Nanobody edits at the surface of 3-ketoacyl-ACP reductase

The target is 3-ketoacyl-ACP reductase from Pseudomonadota: MTVIVTGAAGVLGGAVCKHLTTQKQQVIGVDLVAPGNDLKGLKSIIVGVDLTKTEAVEAAIARHISPDEEIDGLVNIAGGFVWIPTRDADTETWAKMHAMNFQTTLNMTRAVLPRLKPGRGSIVNIGAFAALRAGTGMGPYTASKAAVAKLTEALSEELKADRIRVNAILPSIIDTPANRKDMPDADFASWVRPQEIAEAIGFLLSPKASGVTGALLPVVGRV

The starting nanobody, numbered sequentially along its chain: QVQLVESGGGLVQAGGSLRLSCGASGTKSSFIQMGWYRQASGKQRELVASINNKEFEIYADSVKGRFTISRDNAKNTVYLQMNSLKPEDTAVYYCKAVSMRDEEFDEYWGQGTQVTVSS

This is the structural model for those sequences.
């Protein structure tokens, strides 16, 4: 299988790329910046792509992926987070979160969709568990992740005739070095591990998930 | 006890510059968000600039292009470089920090530092 993974330079994207390559899959990584040197065995790495820009994404896909190359999966991981109360957030902050979390997913999906293999294609998006019920300061972030969830549901219905599945993972707090530094006294064992999310993504990409489309799957550790 | 201490305020002529800093003490936790707010006499407190722990920056429209926020995560310190100051920038400037504890967020405020811009 050939799978495109966005956000490949990040902790979660790197873990997904590593998991898929360990499963002997062909992985094309996509990110604005180059992944770290620990990410080996990728089919290719496309760097310098601002996924918020429709034309940049279309150009990058056309330049790096042959029109004849069939793609089996797309994993949309690229995103961002901010905490800010609504009173303090200007409309640009809302637009930035929408761009980083939703527009990136939409742009990549539109650019890759013509190359997805009918009957076997699978798209996995990353929502957020916190977007099911937003708390204080979570407005811009959770609104953008809720939009990803709705795109997932709508697109899954639209692509049923093509037999292309579209699902999302809803993670909770992910166990990363940055999060451990931010919360050094937390119970890290309760957090979801990047590998646990990667395993769920691998399942949703696989033929074993052939009956699964339109799902919003919490992967939350013990949180 | 988390304590935020601002410094760098003062009196400056219009067109001048000031650099505010705010250090945090009383915690080993990092802050997911740090920022600067201001309150002019007779007005509500308003956001000036905010920066998360990944250096995502937010600015009020009134200060874009003139003010720059930065942080030093190792020192739990946030800075505000204020250039091209105008009399309407006169206010008490407050430091704010936000920590995350499990699924809850705690907000902390400094005591404020006066910035006065004369024409």
């Amino acid at each position: 299988m050939t799978v495109i993974v966005t956000g490949a330079a990040g902790v979660l994207g790197g873990a997904v790329c590593k998991h898929l390559t360990t499963q002997k899959q062909q992985v094309i990584g996509v990110d604005l910046v180059a992944p770290g040197n620990d990410l080996k065995g990728l089919k290719s790495i496309i760097v310098g792509v601002d996924l918020t820009k429709t034309e940049a994404v279309e150009a990058a896909i056309a330049r790096h992926i042959s029109p004849d190359e069939e793609i089996d999966g797309l994993v949309n991981i690229a995103g961002g987070f901010v905490w800010i109360p609504t009173r303090d957030a200007d409309t640009e902050t809302w637009a930035k979160m929408h761009a980083m979390n939703f527009q990136t997913t939409l742009n990549m999906t539109r650019a890759v969709l013509p190359r997805l293999k009918p009957g076997r294609g699978s798209i996995v998006n990353i929502g957020a568990f916190a977007a099911l019920r937003a708390g204080t300061g979570m407005g811009p972030y959770t609104a953008s992740k809720a939009a990803v969830a709705k795109l997932t549901e709508a697109l899954s219905e639209e692509l049923k005739a093509d037999r292309i599945r579209v699902n999302a993972i809803l993670p909770s707090i992910i166990d990363t070095p940055a999060n451990r530094k931010d919360m050094p006294d937390a119970d890290f064992a309760s957090w979801v591990r990047p590998q646990e999310i990667a395993e769920a993504i691998g399942f949703l990409l696989s033929p074993k998930a052939s009956g699964v489309t339109g799902a919003l799957l919490p992967v939350v550790g013990r949180v | 006890q988390v304590q935020l201490v601002e410094s760098g305020g003062g009196l400056v002529q219009a067109g001048g510059s000031l650099r505010l800093s705010c250090g945090a003490s009383g915690t080993k936790s990092s802050f997911i968000q740090m920022g600067w707010y201001r309150q002019a006499s007779g007005k509500q407190r308003e956001l000036v600039a905010s920066i998360n722990n990944k250096e995502f920056e937010i600015y009020a429209d009134s200060v874009k292009g003139r003010f720059t926020i930065s942080r030093d995560n190792a020192k739990n310190t946030v800075y505000l470089q204020m250039n091209s100051l105008k009399p309407e920038d006169t206010a008490v400037y407050y430091c704010k920090a936000v920590s995350m504890r499990d699924e809850e967020f705690d907000e902390y405020w400094g005591q404020g530092t006066q910035v006065t811009v004369s024409s």

All structures and binding effects described here are computed, not measured.

Step 1. Is predicted binding preserved when the starting nanobody, the first baseline, receives I58G/Y59R?

Result: Yes, essentially preserved, and the baseline stays as it is. In CDR2, I58 rests against target I84, whereas glycine only grazes target D88, A89 and D90. Position 59 hardly reaches target D90 as either residue. Elsewhere, binder Q33 meets target W83, and binder Q33 and S50 gain hydrogen bonds to target D88. These gains may offset the losses, which include the bonds from binder N52 and K64 to target F81 and E92.

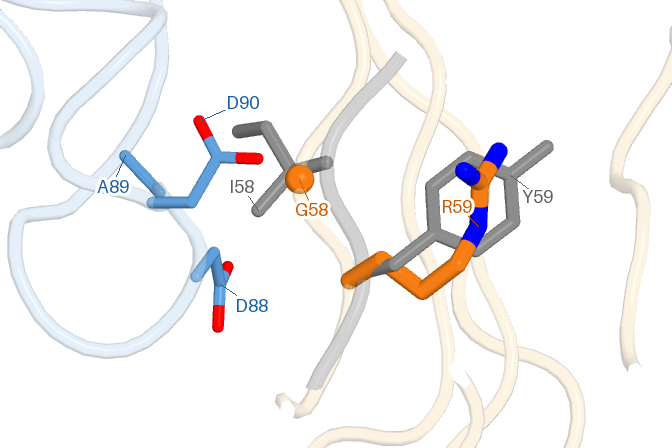
I58G/Y59R near target D88, A89 and D90, with the old binder laid onto the new pose, old side chains gray, new ones orange and target residues blue. The close-ups each come from a single predicted structure, whose polar contacts are dashed; only those that persist from model to model count as bonds in the text.

Step 2. Is the Q33V/F105N variant predicted to be the better binder?

Result: No, predicted worse. In the baseline, Q33 in CDR1 only brushes target V82 and W83, while F105 in CDR3 lies against target W83 and M138. The variant cannot be placed reliably on the target. Trading a ring for a small polar amide probably weakens that hydrophobic contact, though the two edits cannot be separated.

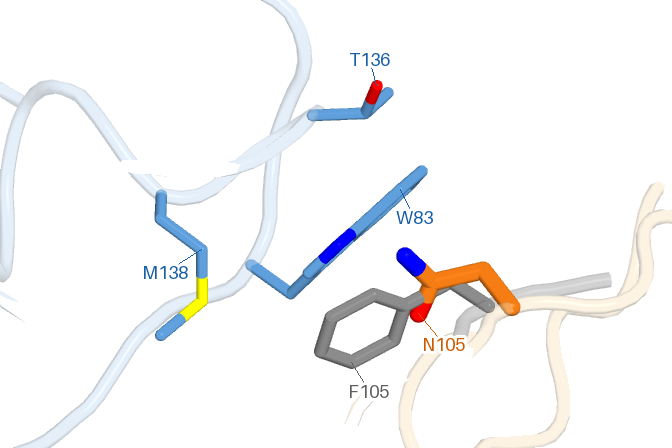
F105N with target W83, T136 and M138.

Step 3. Is the computed effect of I32L/I58R on affinity enhancing, neutral or detrimental?

Result: Strongly detrimental. I32 in CDR1 normally contacts target W83, and I58 in CDR2 contacts target I84, but the variant has no dependable bound arrangement. Since glycine at 58 is tolerated in step 1, losing that isoleucine seems an incomplete explanation. Arginine's bulk and charge, leucine's different branching, or both may be responsible.

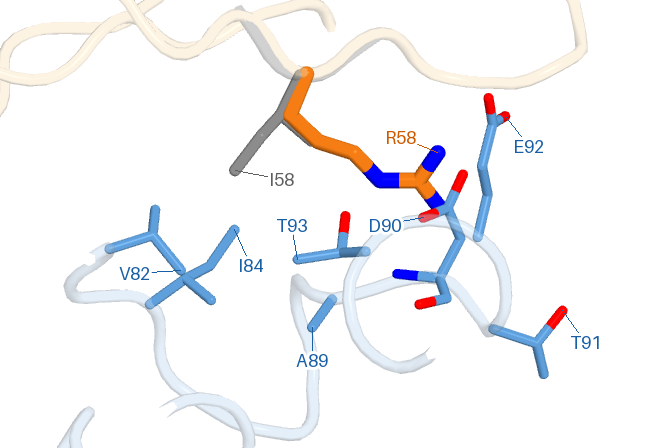
I58R, with the variant laid onto the earlier design's pose, near target V82, I84, D90 and T93.

Step 4. The bar is predicted binding at least as good as the baseline's. Does N53V clear it?

Result: No, it falls short. N53 in CDR2 donates a hydrogen bond to target D182. Valine still touches the aspartate but cannot make that bond, which suggests that the carboxylate needs a polar partner here.

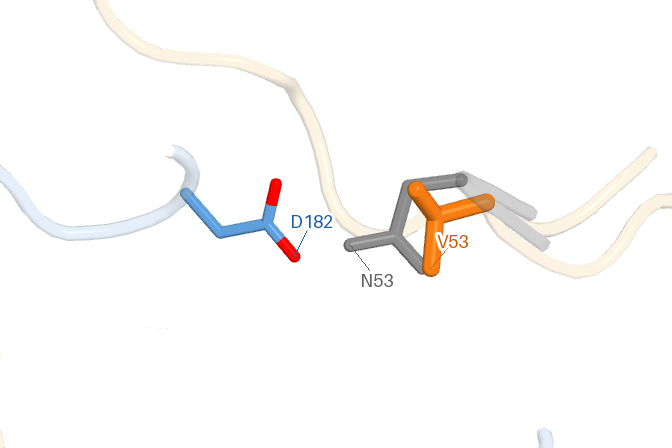
N53V beside target D182.

Step 5. Does the F105L variant preserve binding in the model?

Result: No, it is reduced. Without the CDR3 phenylalanine against target W83 and M138, the binder's placement becomes uncertain. Leucine is also hydrophobic, so the ring's size and flat face probably matter.

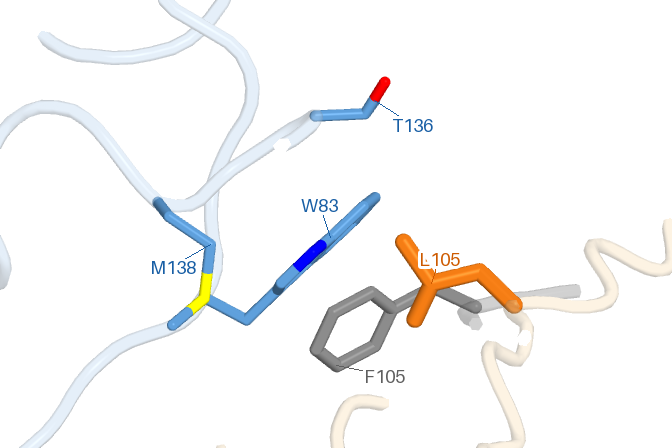
F105L with target W83, T136 and M138.

Step 6. Is S30Q/E57I expected to bind better than the baseline?

Result: No, predicted comparable, so neither edit is kept. S30 in CDR1 hydrogen-bonds to the backbone of target K181 and touches target D182, while glutamine simply leans on K181. In CDR2, position 57 goes from a faint contact with target K96 to a hydrogen bond through its own backbone. Binder Q33 also bonds to the backbone of target W83, so gains and losses plausibly cancel.

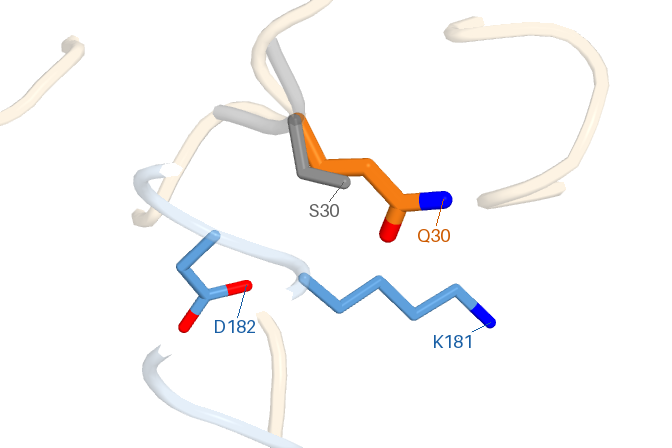
S30Q beside target K181 and D182.

Step 7. How does Q33F affect predicted affinity: is it enhancing, neutral or detrimental?

Result: Enhancing, and Q33F joins the baseline. The CDR1 glutamine scarcely reaches target V82 and W83, whereas phenylalanine settles against W83. An aromatic ring suits the broad face of tryptophan, which likely explains the gain. Binder S30 also adds a backbone hydrogen bond with target D182, and binder N52 meets target V82.

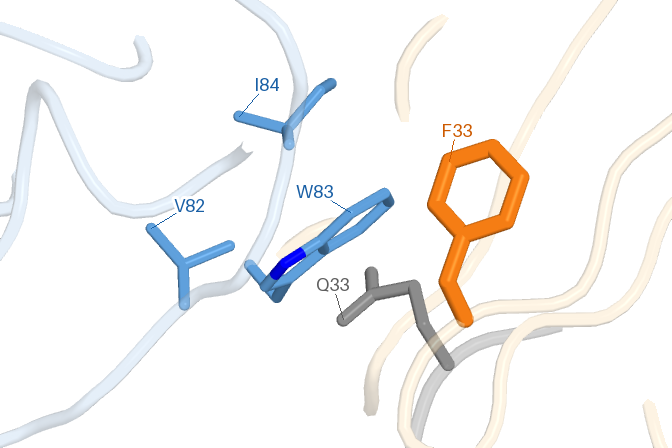
Q33F with target V82, W83 and I84.

Step 8. Is F56Y/V98P predicted to bind at least as well as this new baseline?

Result: No, it falls far short. F56 in CDR2 nestles among target V82, T93, K96, M97 and M100, and V98 in CDR3 touches target W83. No trustworthy complex emerges for the variant. The added hydroxyl may fit poorly, or proline may distort the base of CDR3, but neither edit is tested alone.

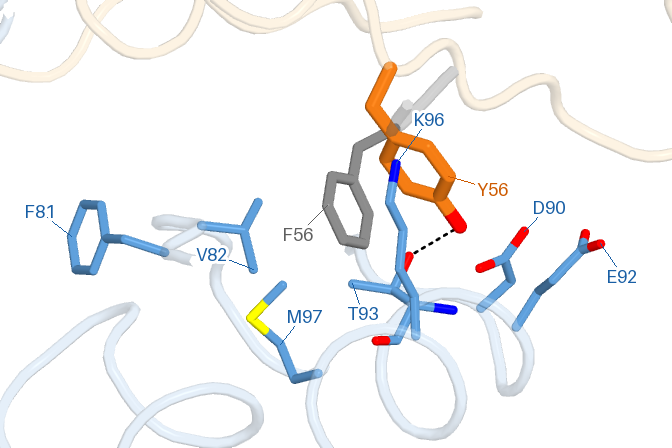
F56Y among target residues including V82, T93, K96 and M97.

Step 9. Is modelled binding preserved with S50L?

Result: No, it is reduced. S50 in CDR2 lies just within reach of target I84, and leucine makes only glancing contact with target V82 and I84. Meanwhile binder N52 and I58 lose their contacts with those two residues, and binder S30 loses its backbone bond to target D182. The larger side chain may push its neighbours out of place.

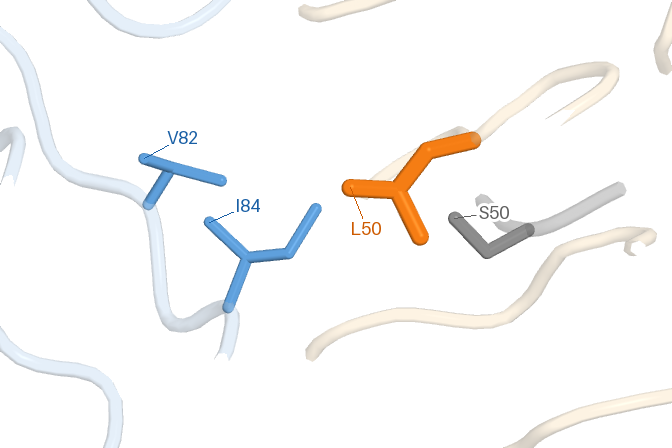
S50L near target V82 and I84.

Step 10. Is F33I/F56V predicted to make the better binder?

Result: No, predicted far worse. The edits remove one ring from target W83 and another from the patch around target V82, T93 and K96, leaving no convincing binding mode. Smaller, branched side chains probably cannot cover the same surfaces, although each edit's share is unknown.

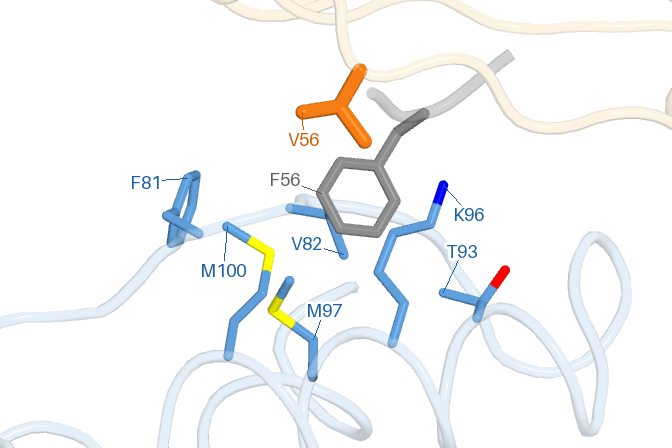
F56V with target F81, V82, T93, K96, M97 and M100.

Step 11. Is F33M enhancing, neutral or detrimental for computed affinity?

Result: Neutral, and the baseline keeps F33. Methionine maintains the contact with target W83. Its flexible, sulfur-containing chain often lies well against aromatic rings and may stand in for phenylalanine here.

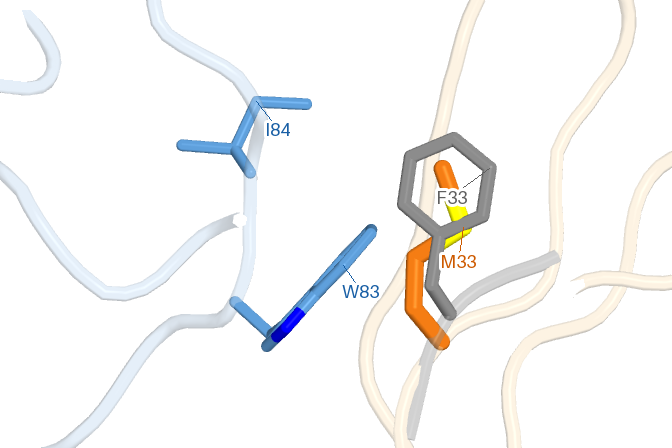
F33M beside target W83 and I84.

Step 12. Does the binder edit M100R meet the baseline's standard of predicted binding?

Result: Yes, and surpasses it, so M100R is carried forward. This CDR3 position rests on target M183 before and after, presumably through arginine's long hydrocarbon stem in the variant. Binder I32 gains contact with target D182, while binder S30 loses its packing and backbone bond there. No new salt bridge appears, and the contacts do not clearly explain the gain.

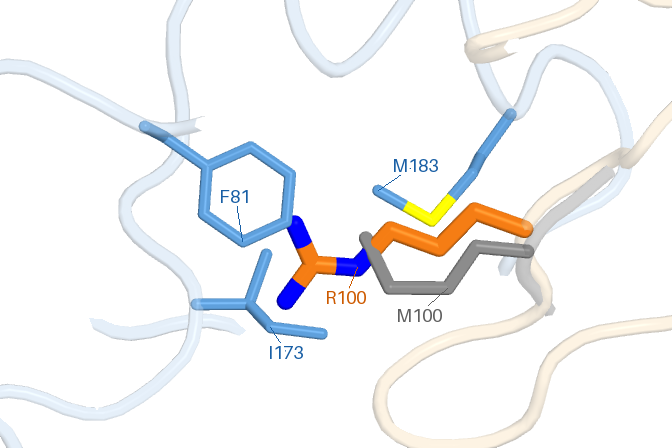
Binder M100R with target F81, I173 and M183.

Step 13. Is binding expected to hold up in the F33L variant?

Result: No, it is reduced. Leucine still touches target W83, and binder K96 even gains a salt bridge to target D88, so the contacts alone do not account for the drop. Perhaps a branched side chain fits the tryptophan less closely than a flat ring or a pliable methionine.

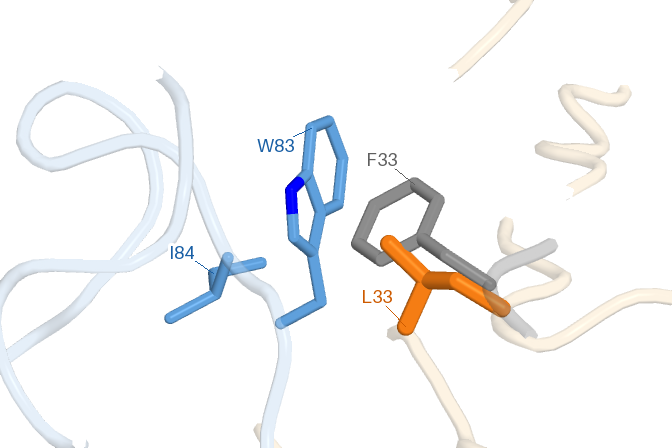
F33L beside target W83 and I84.

Step 14. Is F56D/V98I predicted to improve on the baseline?

Result: No, predicted worse. Aspartate exchanges the ring's packing against target V82, T93 and K96 for a salt bridge to that lysine, while position 98 stays on target W83. Binder I58 loses target T93, although binder S30 and F33 pick up target D182 and I84. An ion pair may be poor compensation for lost hydrophobic surface, but V98I could also contribute.

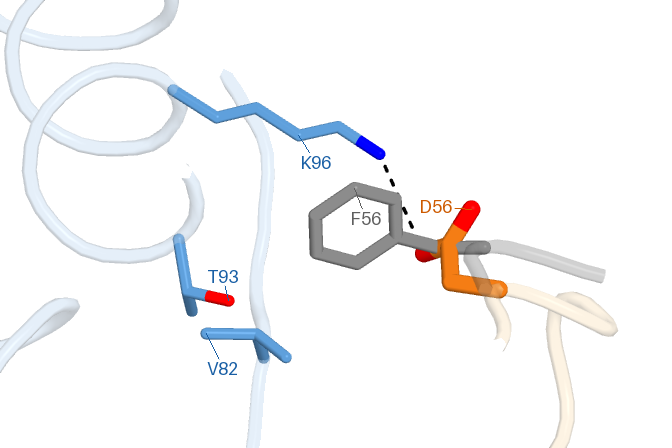
F56D with target V82, T93 and K96.

Step 15. Which describes the modelled effect of E103Y on affinity: enhancing, neutral or detrimental?

Result: Neutral, so E103 stays. The CDR3 glutamate touches target I173, and tyrosine extends that contact to target A130 and V223. Binder S30 also regains target D182. Why the wider contact brings no clear benefit is not evident.

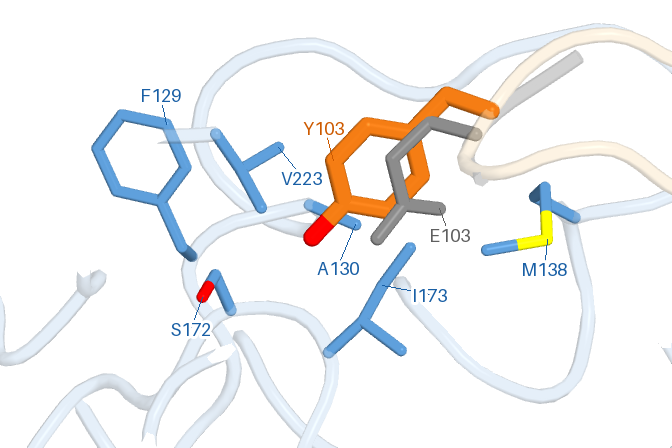
E103Y among target residues including A130, I173 and V223.

Step 16. Does S30R/N53R at least match the baseline in predicted binding?

Result: Yes, and surpasses it, so both edits are kept. S30 in CDR1 only skims target K181 and D182 in the baseline. Arginine there forms a salt bridge with target D182, hydrogen-bonds to the backbone of target A178, and lies along target K181 with a bond between their backbones. In CDR2, R53 replaces asparagine's hydrogen bond to target D182 with packing and a salt bridge. Charge pairing around the aspartate seems to outweigh the closeness of binder R30 to the positive target K181, though neither edit can be credited alone.

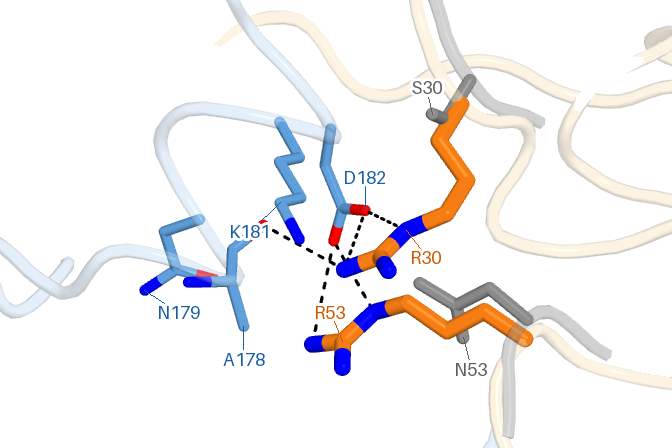
S30R/N53R with target A178, N179, K181 and D182.

The best design overall carries S30R/Q33F/N53R/M100R. It is predicted to bind far better than the start, and its interface is modelled with confidence.

Its sequence is: QVQLVESGGGLVQAGGSLRLSCGASGTKSRFIFMGWYRQASGKQRELVASINRKEFEIYADSVKGRFTISRDNAKNTVYLQMNSLKPEDTAVYYCKAVSRRDEEFDEYWGQGTQVTVSS

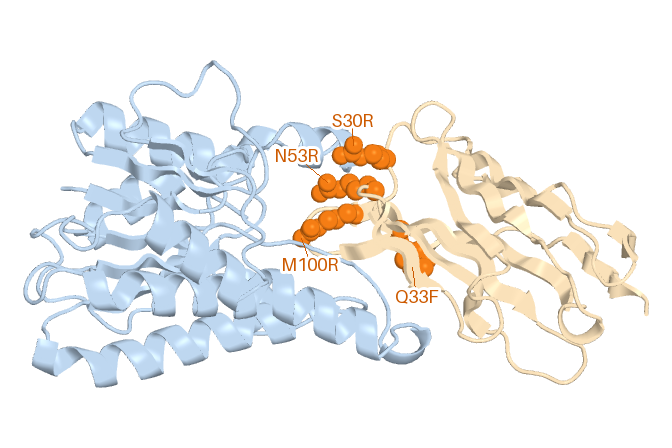
The whole final complex, with the target pale blue, the binder pale orange and side chains that differ from the start as orange spheres.

What does this target want from a binder? The predictions favor broad hydrophobic cover for target W83, which binder I32, F33, V98, F105 and E107 surround. Position 33 does best with phenylalanine or methionine, and 105 prefers phenylalanine to leucine. They also favor keeping binder F56 against target V82, T93 and K96, although every replacement there comes with a second edit.

Around target D182, the predictions favor hydrogen-bond donors and positive charge, best supplied by arginines at binder 30 and 53 together. Arginine is also preferred to methionine at binder 100, beside target M183. The framework contacts, from Y37 and L47 to target D88 and from K64 to target D90 and E92, remain in the final design but are not tested directly.

The predictions argue against leucine at binder 33, 50 or 105, valine at 53, and the pairs Q33V/F105N, I32L/I58R, F56Y/V98P, F33I/F56V and F56D/V98I. Overall, they favor side chains that match the target's local shape and charge over those that merely touch more of it.